Interviewer: What surface of the target does this binder cover?

Designer: A largely hydrophobic patch, rimmed with acidic side chains, in the C-terminal half of troponin C isoform 1 from Multicrustacea. The structures and binding outcomes discussed here are all computed, with nothing measured.

Interviewer: The target sequence is: MDTLDEDQVQALQKAFNSFDTDDKGFITPDTVGVILRMMGVKISDRHLQEVISETDEDGSGEIEFEEFAALAAKFLSEEDEEALKKELKEAFRIYDRGGNGYITVHTLKEILRELDNKLTEDNLDSIIEEVDEDGSGTIDFNEFMKMMNG

The starting minibinder, with 86 residues and three helices, is: SSEEERERRRRELKRQGRRVIIGLLILLLRLLERGYVTEREYEEFKSELRGLLREFMSINPDDLDAYPRVIEMLKEFFRRLRRFRR

Predicted starting complex, target first:
């Protein structure tokens, strides 16, 4: 539950209770999908089934609130990552002025100076040396996205 | 050896944190360009991200647990930026 704030947990509890009309303490996998989509989570039926299958290993069809909240936290975290990925992809294309799939070290230094204009050249070189591990003078977009997804 | 493993872990954590910081800065610049944040909001977020960068750069390299803690602070920063996207 560390990835859910109190308002999210409260909304999940309210939604869970509204579908657990007999107060049995559980909902079905289909109901999990209904609730998540009502909350604006965009998820394919295939991906939802994969994750629910991993959670409902005995095939009971009984998803308790704790399990439901863990599933919701996972999908909301995936949505946050996908939103970041989309914006990074668009921003990366602006800074990849050659359309080559990478940003130059020069461009990264300019971006870092925008963040903190007191960074010395030695500070900038140190930061970029660790990011530009192969010394190519460039940062690969796929490398960034892989790190963000991992 | 375990010392080689510890050094490899340190390098990976440093790389991860620095790339996340750069990605967040690029995202913040994009949000300003799109008009999703005002210039005042942008300056506030930029100041906070600057502080996180300085904290990340000042981590004692022998304190490997400090890297994940700052990286988690960066993830919280991202969650707050996401709310402005709406």
């Amino acid at each position: 539950m560390d990835t859910l704030d109190e308002d999210q947990v409260q909304a999940l509890q309210k939604a869970f209770n509204s579908f657990d009309t007999d107060d049995k303490g559980f909902i079905t996998p289909d109901t999990v999908g209904v609730i998540l989509r009502m909350m604006g989570v965009k998820i394919s039926d295939r991906h939802l089934q994969e994750v629910i299958s991993e959670t409902d290993e005995d095939g009971s069809g009984e998803i308790e609130f704790e399990e439901f909240a863990a599933l919701a936290a996972k999908f909301l975290s995936e949505e946050d990552e996908e939103a970041l990925k989309k914006e990074l992809k668009e921003a990366f294309r602006i800074y990849d002025r050659g359309g080559n799939g990478y940003i130059t070290v020069h461009t990264l230094k300019e971006i870092l100076r925008e963040l903190d204009n007191k960074l010395t050249e030695d500070n900038l070189d140190s930061i970029i040396e660790e990011v530009d591990e192969d010394g190519s003078g460039t940062i690969d977009f796929n490398e960034f996205m892989k790190m963000m997804n991992g | 050896s375990s010392e080689e493993e510890r050094e490899r872990r340190r390098r990976e954590l440093k790389r991860q944190g620095r790339r996340v910081i750069i990605g967040l800065l690029i995202l913040l610049l994009r949000l300003l360009e799109r008009g999703y944040v005002t210039e005042r909001e942008y300056e506030e977020f930029k100041s906070e991200l600057r502080g996180l960068l300085r904290e990340f750069m000042s981590i004692n390299p022998d304190d490997l647990d400090a890297y994940p803690r700052v990286i988690e602070m960066l993830k919280e920063f991202f969650r707050r930026l996401r709310r402005f996207r709406r």

How does R30Y/R82M compare with that start?

Designer: Binder Arg30, in helix 1, forms a salt bridge with target Glu87 and lies against Glu90, Ala91 and Ile94. Binder Arg82, in helix 3, pairs with target Glu79 and Asp80. The variant scores about level, so the start remains the current lead. Tyr30 hydrogen-bonds to Glu87 and keeps the other neighbours, which may substitute for the salt bridge, while Met82 touches target Ala83.

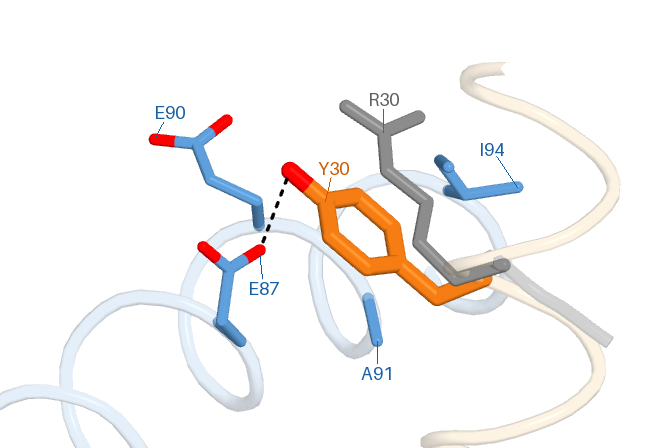
R30Y near target Glu87, Glu90, Ala91 and Ile94, with the old side chain gray, the new one orange and target residues blue. Each close-up shows one of several predicted models, with close polar atoms joined by dashes; some don't hold up in repeat predictions, and the text doesn't count them.

Interviewer: What about R19K/M57F?

Designer: Binder Arg19, in helix 1, hydrogen-bonds to the backbone of target Val131 and touches Met147. Binder Met57, in helix 2, meets target Asn123 and Ile127. This pair scores far below the current lead, and the binder cannot be placed reliably. Lysine may miss the backbone bond, or the rigid phenylalanine may fit poorly, but their effects cannot be separated.

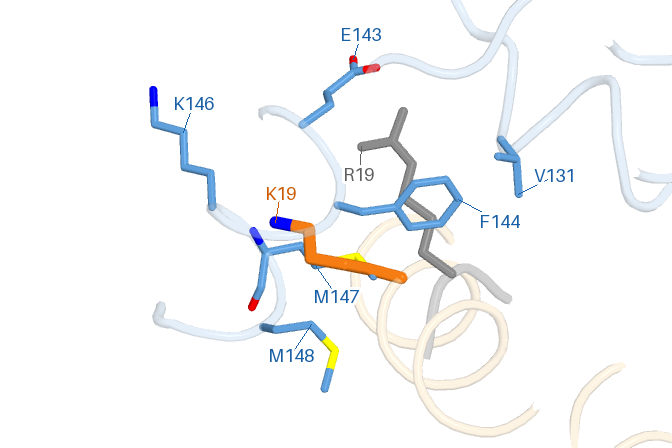
R19K overlaid on the earlier design's pose, near target Val131, Glu143 and Met147.

Interviewer: And L25R/R50D?

Designer: In helix 1, binder Leu25 nestles among target Ile111, Leu112 and Leu115. In helix 2, binder Arg50 bonds to the backbone of target Leu115 and touches Asp116. The combination is predicted to be very harmful, with no dependable bound structure. Plausible causes are a charge among hydrophobic side chains and an acid beside Asp116.

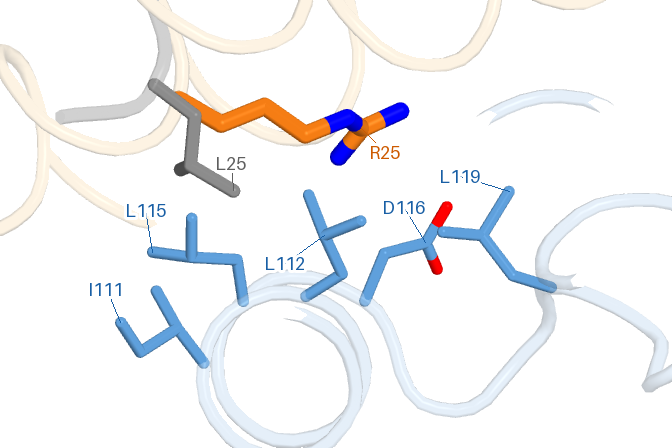
L25R near target Ile111, Leu112 and Leu115.

Interviewer: What does L25Y do?

Designer: It replaces the same leucine in that hydrophobic cluster. The variant scores above the start and becomes the current lead. Tyr25 keeps target Ile111 and Leu115 and meets Glu114 in place of Leu112, so a ring with a polar tip may suit the patch's border. Elsewhere, binder Arg34 gains a salt bridge with target Glu87, and binder Leu27 reaches target Leu88.

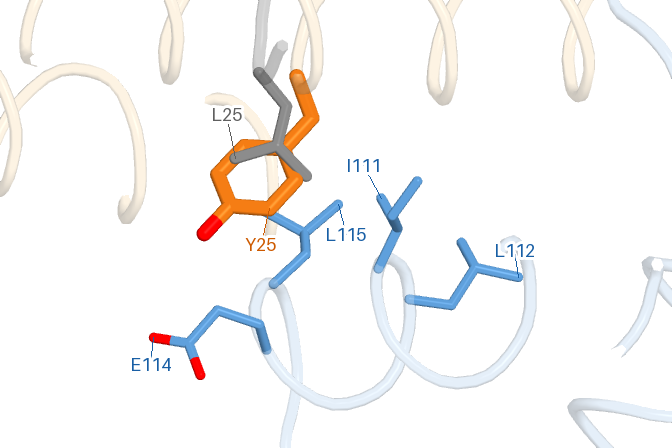
L25Y near target Ile111, Leu112, Glu114 and Leu115.

Interviewer: What happens on adding L29V/R85V?

Designer: Binder Leu29, in helix 1, only grazes target Tyr95, while binder Arg85, in the tail, rests on target Ala83 and Leu84. Together the mutations are predicted to be helpful, and both are kept. The valines have the same partners as before, so local contacts do not explain the gain. A new hydrogen bond from binder Tyr36 to target Glu87 might contribute.

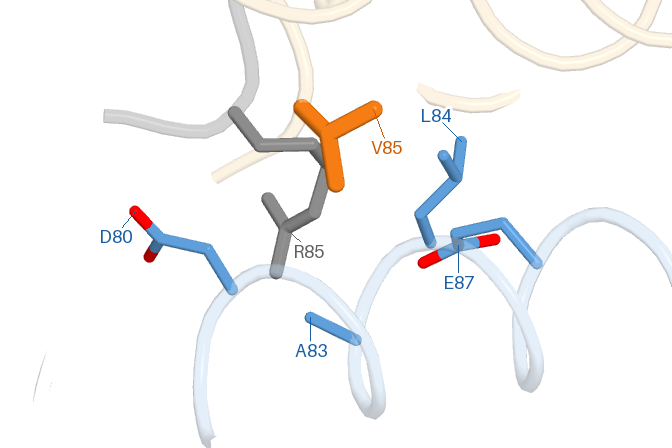
R85V near target Asp80, Ala83, Leu84 and Glu87.

Interviewer: How does R30E/L53V fare?

Designer: Binder Arg30 pairs with target Glu87 and touches Ala91, and binder Leu53, in helix 2, contacts target Leu115. The variant scores far below the current lead, and its position on the target is uncertain. Repulsion between Glu30 and the target's Glu87 is a likely cause, though the shorter valine could also cost packing.

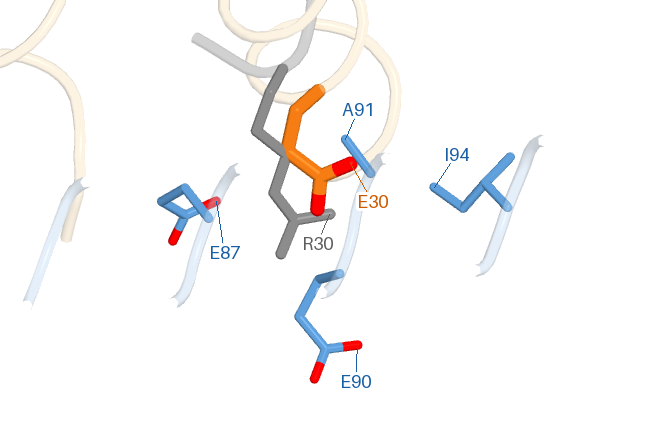
R30E near target Glu87, Glu90, Ala91 and Ile94.

Interviewer: And V20K/F78Y?

Designer: Binder Val20, in helix 1, touches target Met148. Binder Phe78, in helix 3, lies against target Leu84, Phe144, Met145 and Met148. This variant scores above the current lead and takes its place. Lys20 hydrogen-bonds to the target backbone at Met147, Met148 and Gly150, while Tyr78 retains Leu84 and Met148. A long, positive side chain probably suits the backbone oxygens at the target's C-terminus, but neither mutation can be credited alone.

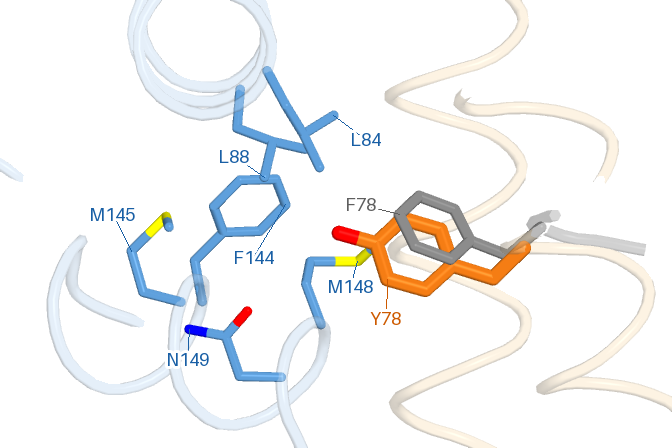
F78Y near target Leu84, Phe144, Met145 and Met148.

Interviewer: What about L53I?

Designer: In the current lead, binder Leu53 sits against target Leu119. The mutation is predicted to be harmful and is dropped. Ile53 contacts target Leu115 instead, and binder Arg15 loses its bond to the backbone of target Glu130. Branching close to the backbone may fit badly here, which would also agree with the earlier variant containing Val53.

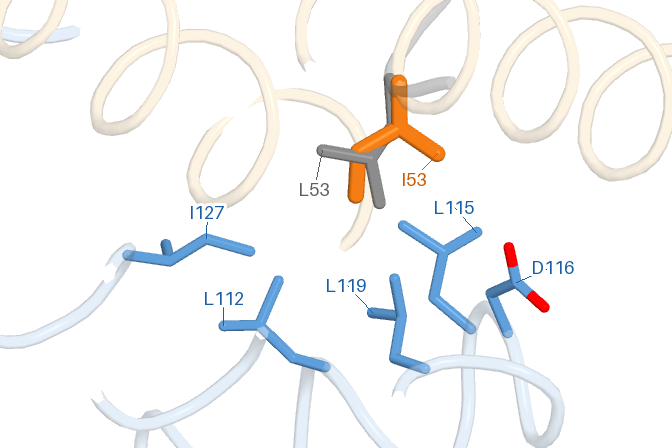
L53I near target Leu112, Leu115 and Leu119.

Interviewer: What does R30I do?

Designer: It removes the binder arginine that pairs with target Glu87 and lies along Glu90 and Ala91. This single change scores far below the current lead. Ile30 keeps only Ala91, and a new salt bridge from binder Arg34 to target Glu90 does not compensate. Position 30 seems to need both reach and a polar group that can engage Glu87.

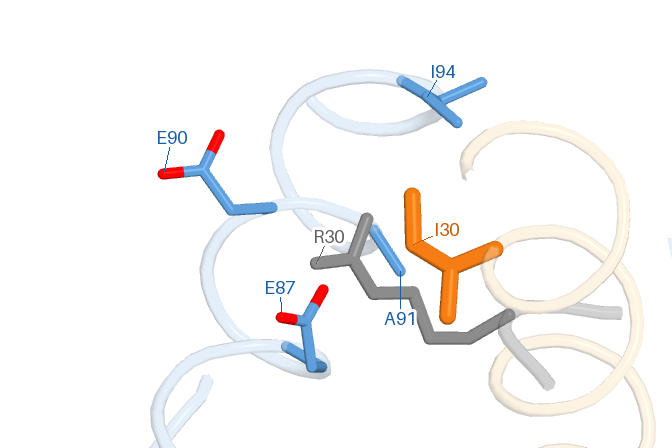
R30I near target Glu87, Glu90, Ala91 and Ile94.

Interviewer: And Y36W?

Designer: Binder Tyr36, in the loop after helix 1, leans on target Glu87 and hydrogen-bonds to it. The swap is predicted to be harmless, but brings no gain and is not kept. Trp36 still touches Glu87 without the bond, suggesting that an aromatic contact is enough.

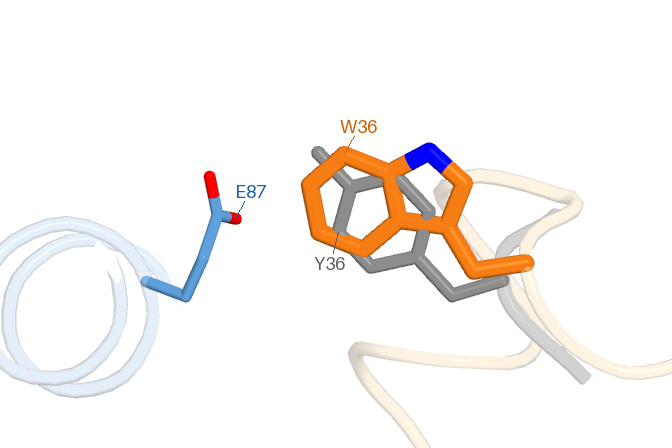
Y36W beside target Glu87.

Interviewer: How does R19H/R30H compare?

Designer: Binder Arg19 bonds to the backbone of target Val131, touches Met147 and now pairs with Glu133. Binder Arg30 has its salt bridge to target Glu87. The variant scores about the same, so both arginines stay. His19 lies against target Val131, Ile139, Glu143 and Met147, perhaps offsetting its lost polar bonds. His30 hydrogen-bonds to Glu87 as tyrosine did, supporting the idea that a donor can replace the salt bridge.

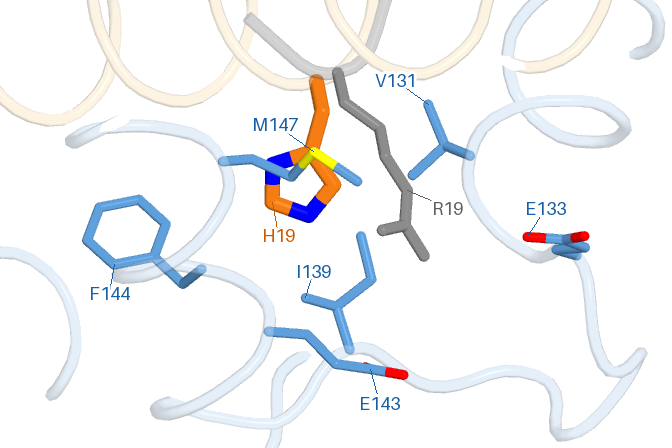
R19H near target Val131, Glu133, Ile139, Glu143 and Met147.

Interviewer: What about R15K?

Designer: Binder Arg15, in helix 1, touches target Glu130 and Glu133 and bonds to the Glu130 backbone. Lysine is predicted to be harmless, leaving the current lead unchanged. It contacts only Glu130, but the retained positive charge may be sufficient at this acidic rim.

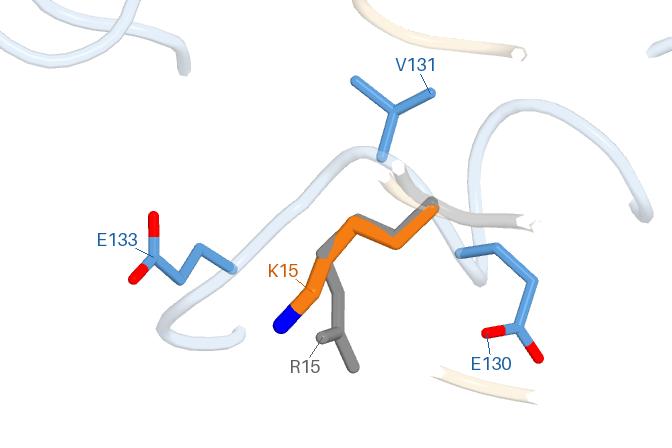
R15K near target Glu130, Val131 and Glu133.

Interviewer: And K20T/I22D?

Designer: Binder Lys20 bonds to the target's C-terminal backbone, while binder Ile22, also in helix 1, fits against target Leu112 and Val131. The pair is predicted to be very harmful. The binder shifts, leaving Thr20 touching target Met148 without those bonds and Asp22 against target Leu108. Burying an acid among hydrophobic residues is probably costly, and losing the lysine may add to that.

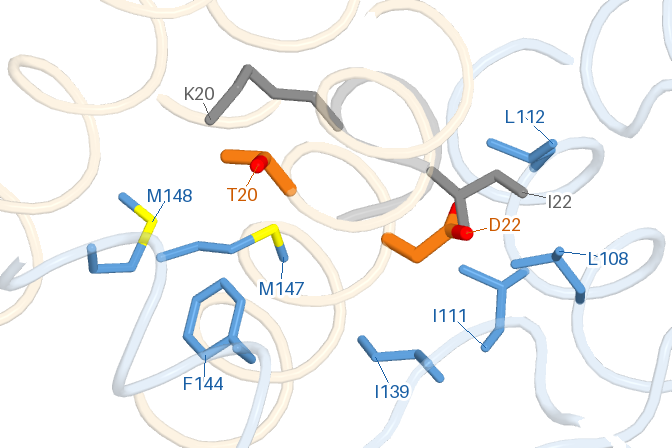
K20T/I22D near target Leu108, Leu112, Met147 and Met148.

Interviewer: How does R18Y fare?

Designer: Binder Arg18, in helix 1, bonds to the backbone of target Ser126 and runs along Ile127 and Glu130. The variant scores above the current lead and is carried forward. Tyr18 gives up the bond but keeps the other contacts, and binder Lys14 gains a salt bridge with target Glu130. The ring may cover Ile127 better while letting that lysine approach the acid.

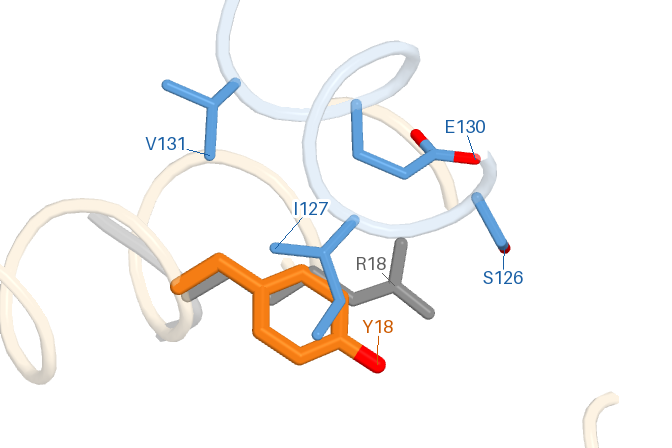
R18Y near target Ser126, Ile127, Glu130 and Val131.

Interviewer: What does I26W do?

Designer: Binder Ile26, in helix 1, sits among target Ala91, Tyr95, Ile111 and Phe144. Tryptophan scores below it, so isoleucine stays. Trp26 reaches target Phe92 and Ile103 but leaves Ile111, and binder Arg82 and Val85 both lose touch with target Leu84. The bulky ring may enter the pocket at the expense of the fit elsewhere.

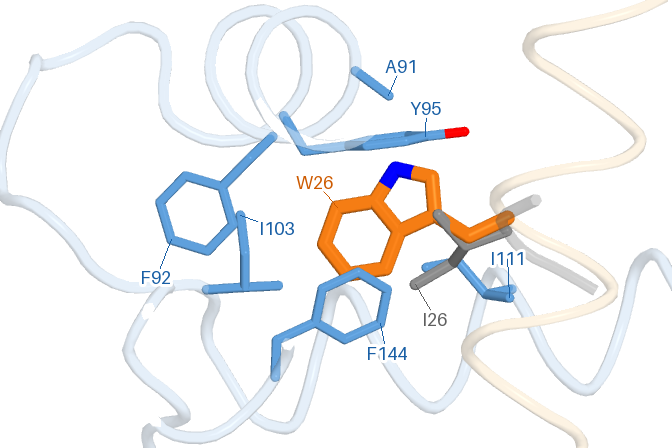
I26W near target Ala91, Phe92, Tyr95, Ile103, Ile111 and Phe144.

Interviewer: And R15K/I59T?

Designer: Binder Arg15 now touches target Glu130 and forms a salt bridge with Glu133. Binder Ile59, in a loop, has no consistent partner on the target. The variant scores level with the current lead and is set aside. Lys15 reproduces the arginine's contacts and Thr59 also lacks a partner, which likely explains the tie.

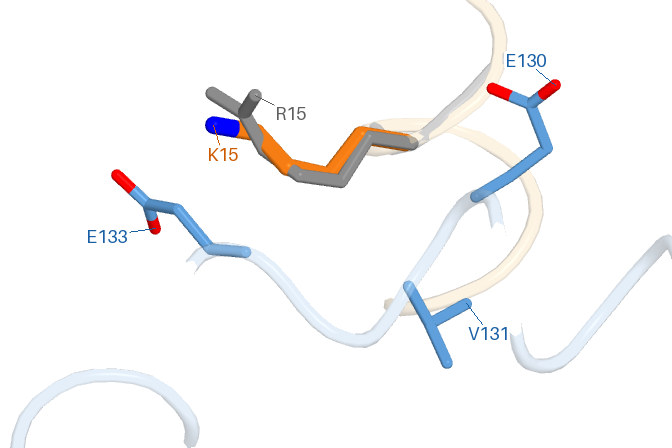
R15K beside target Glu130, Val131 and Glu133.

Interviewer: What about E33Q/Y36F?

Designer: Binder Glu33, in helix 1, just brushes target Ile94, and binder Tyr36 hydrogen-bonds to target Glu87. These mutations are predicted to be harmless, with no advantage, and are not adopted. Gln33 remains peripheral and Phe36 still rests on Glu87, again suggesting that the hydroxyl is dispensable.

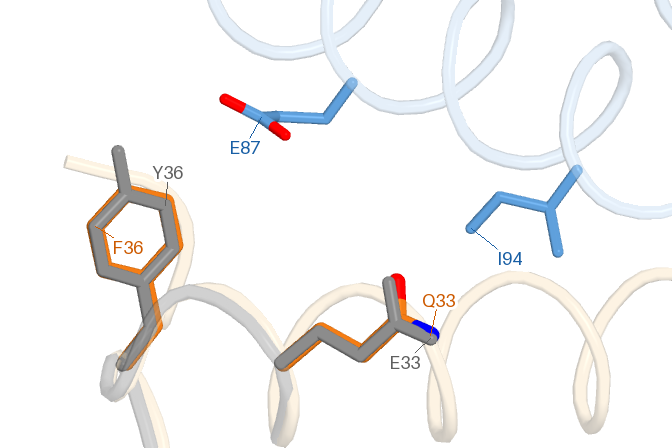
E33Q/Y36F near target Glu87 and Ile94.

Interviewer: Which design comes out best overall?

Designer: The one carrying R18Y/V20K/L25Y/L29V/F78Y/R85V, which scores far above the start and has a confidently predicted interface. Its sequence is: SSEEERERRRRELKRQGYRKIIGLYILLVRLLERGYVTEREYEEFKSELRGLLREFMSINPDDLDAYPRVIEMLKEFYRRLRRFVR

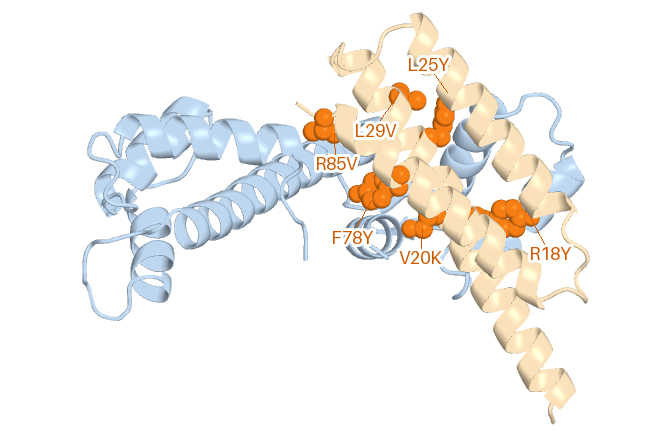
The whole final complex, with the target pale blue, the binder pale orange and side chains that differ from the start as orange spheres.

Interviewer: So what does this target want from a binder?

Designer: The predictions favor a helix 1 that lays hydrophobic side chains into the central patch: binder Ile22 against target Leu108, Leu112 and Val131, and binder Ile26 against target Ala91, Tyr95, Ile111 and Phe144. Tyrosines at binder positions 18 and 25 suit the borders where hydrophobic and acidic residues meet. Support comes from binder Leu53 on target Leu115 and Leu119, and from binder Tyr78 and Val85 on target Leu84.

Around the rim, they favor positive or hydrogen-bonding groups. Binder position 30 appears to need a donor that reaches target Glu87, position 15 takes arginine or lysine, and Lys20, introduced together with Tyr78, reaches the target's C-terminal backbone. Binder position 36 accepts tyrosine, phenylalanine or tryptophan.

On the binder, the predictions argue against isoleucine at 30 or 53 and tryptophan at 26. They also caution against acids at 22, 30 or 50, arginine at 25, and Lys19 with Phe57, although that evidence comes only from paired mutations.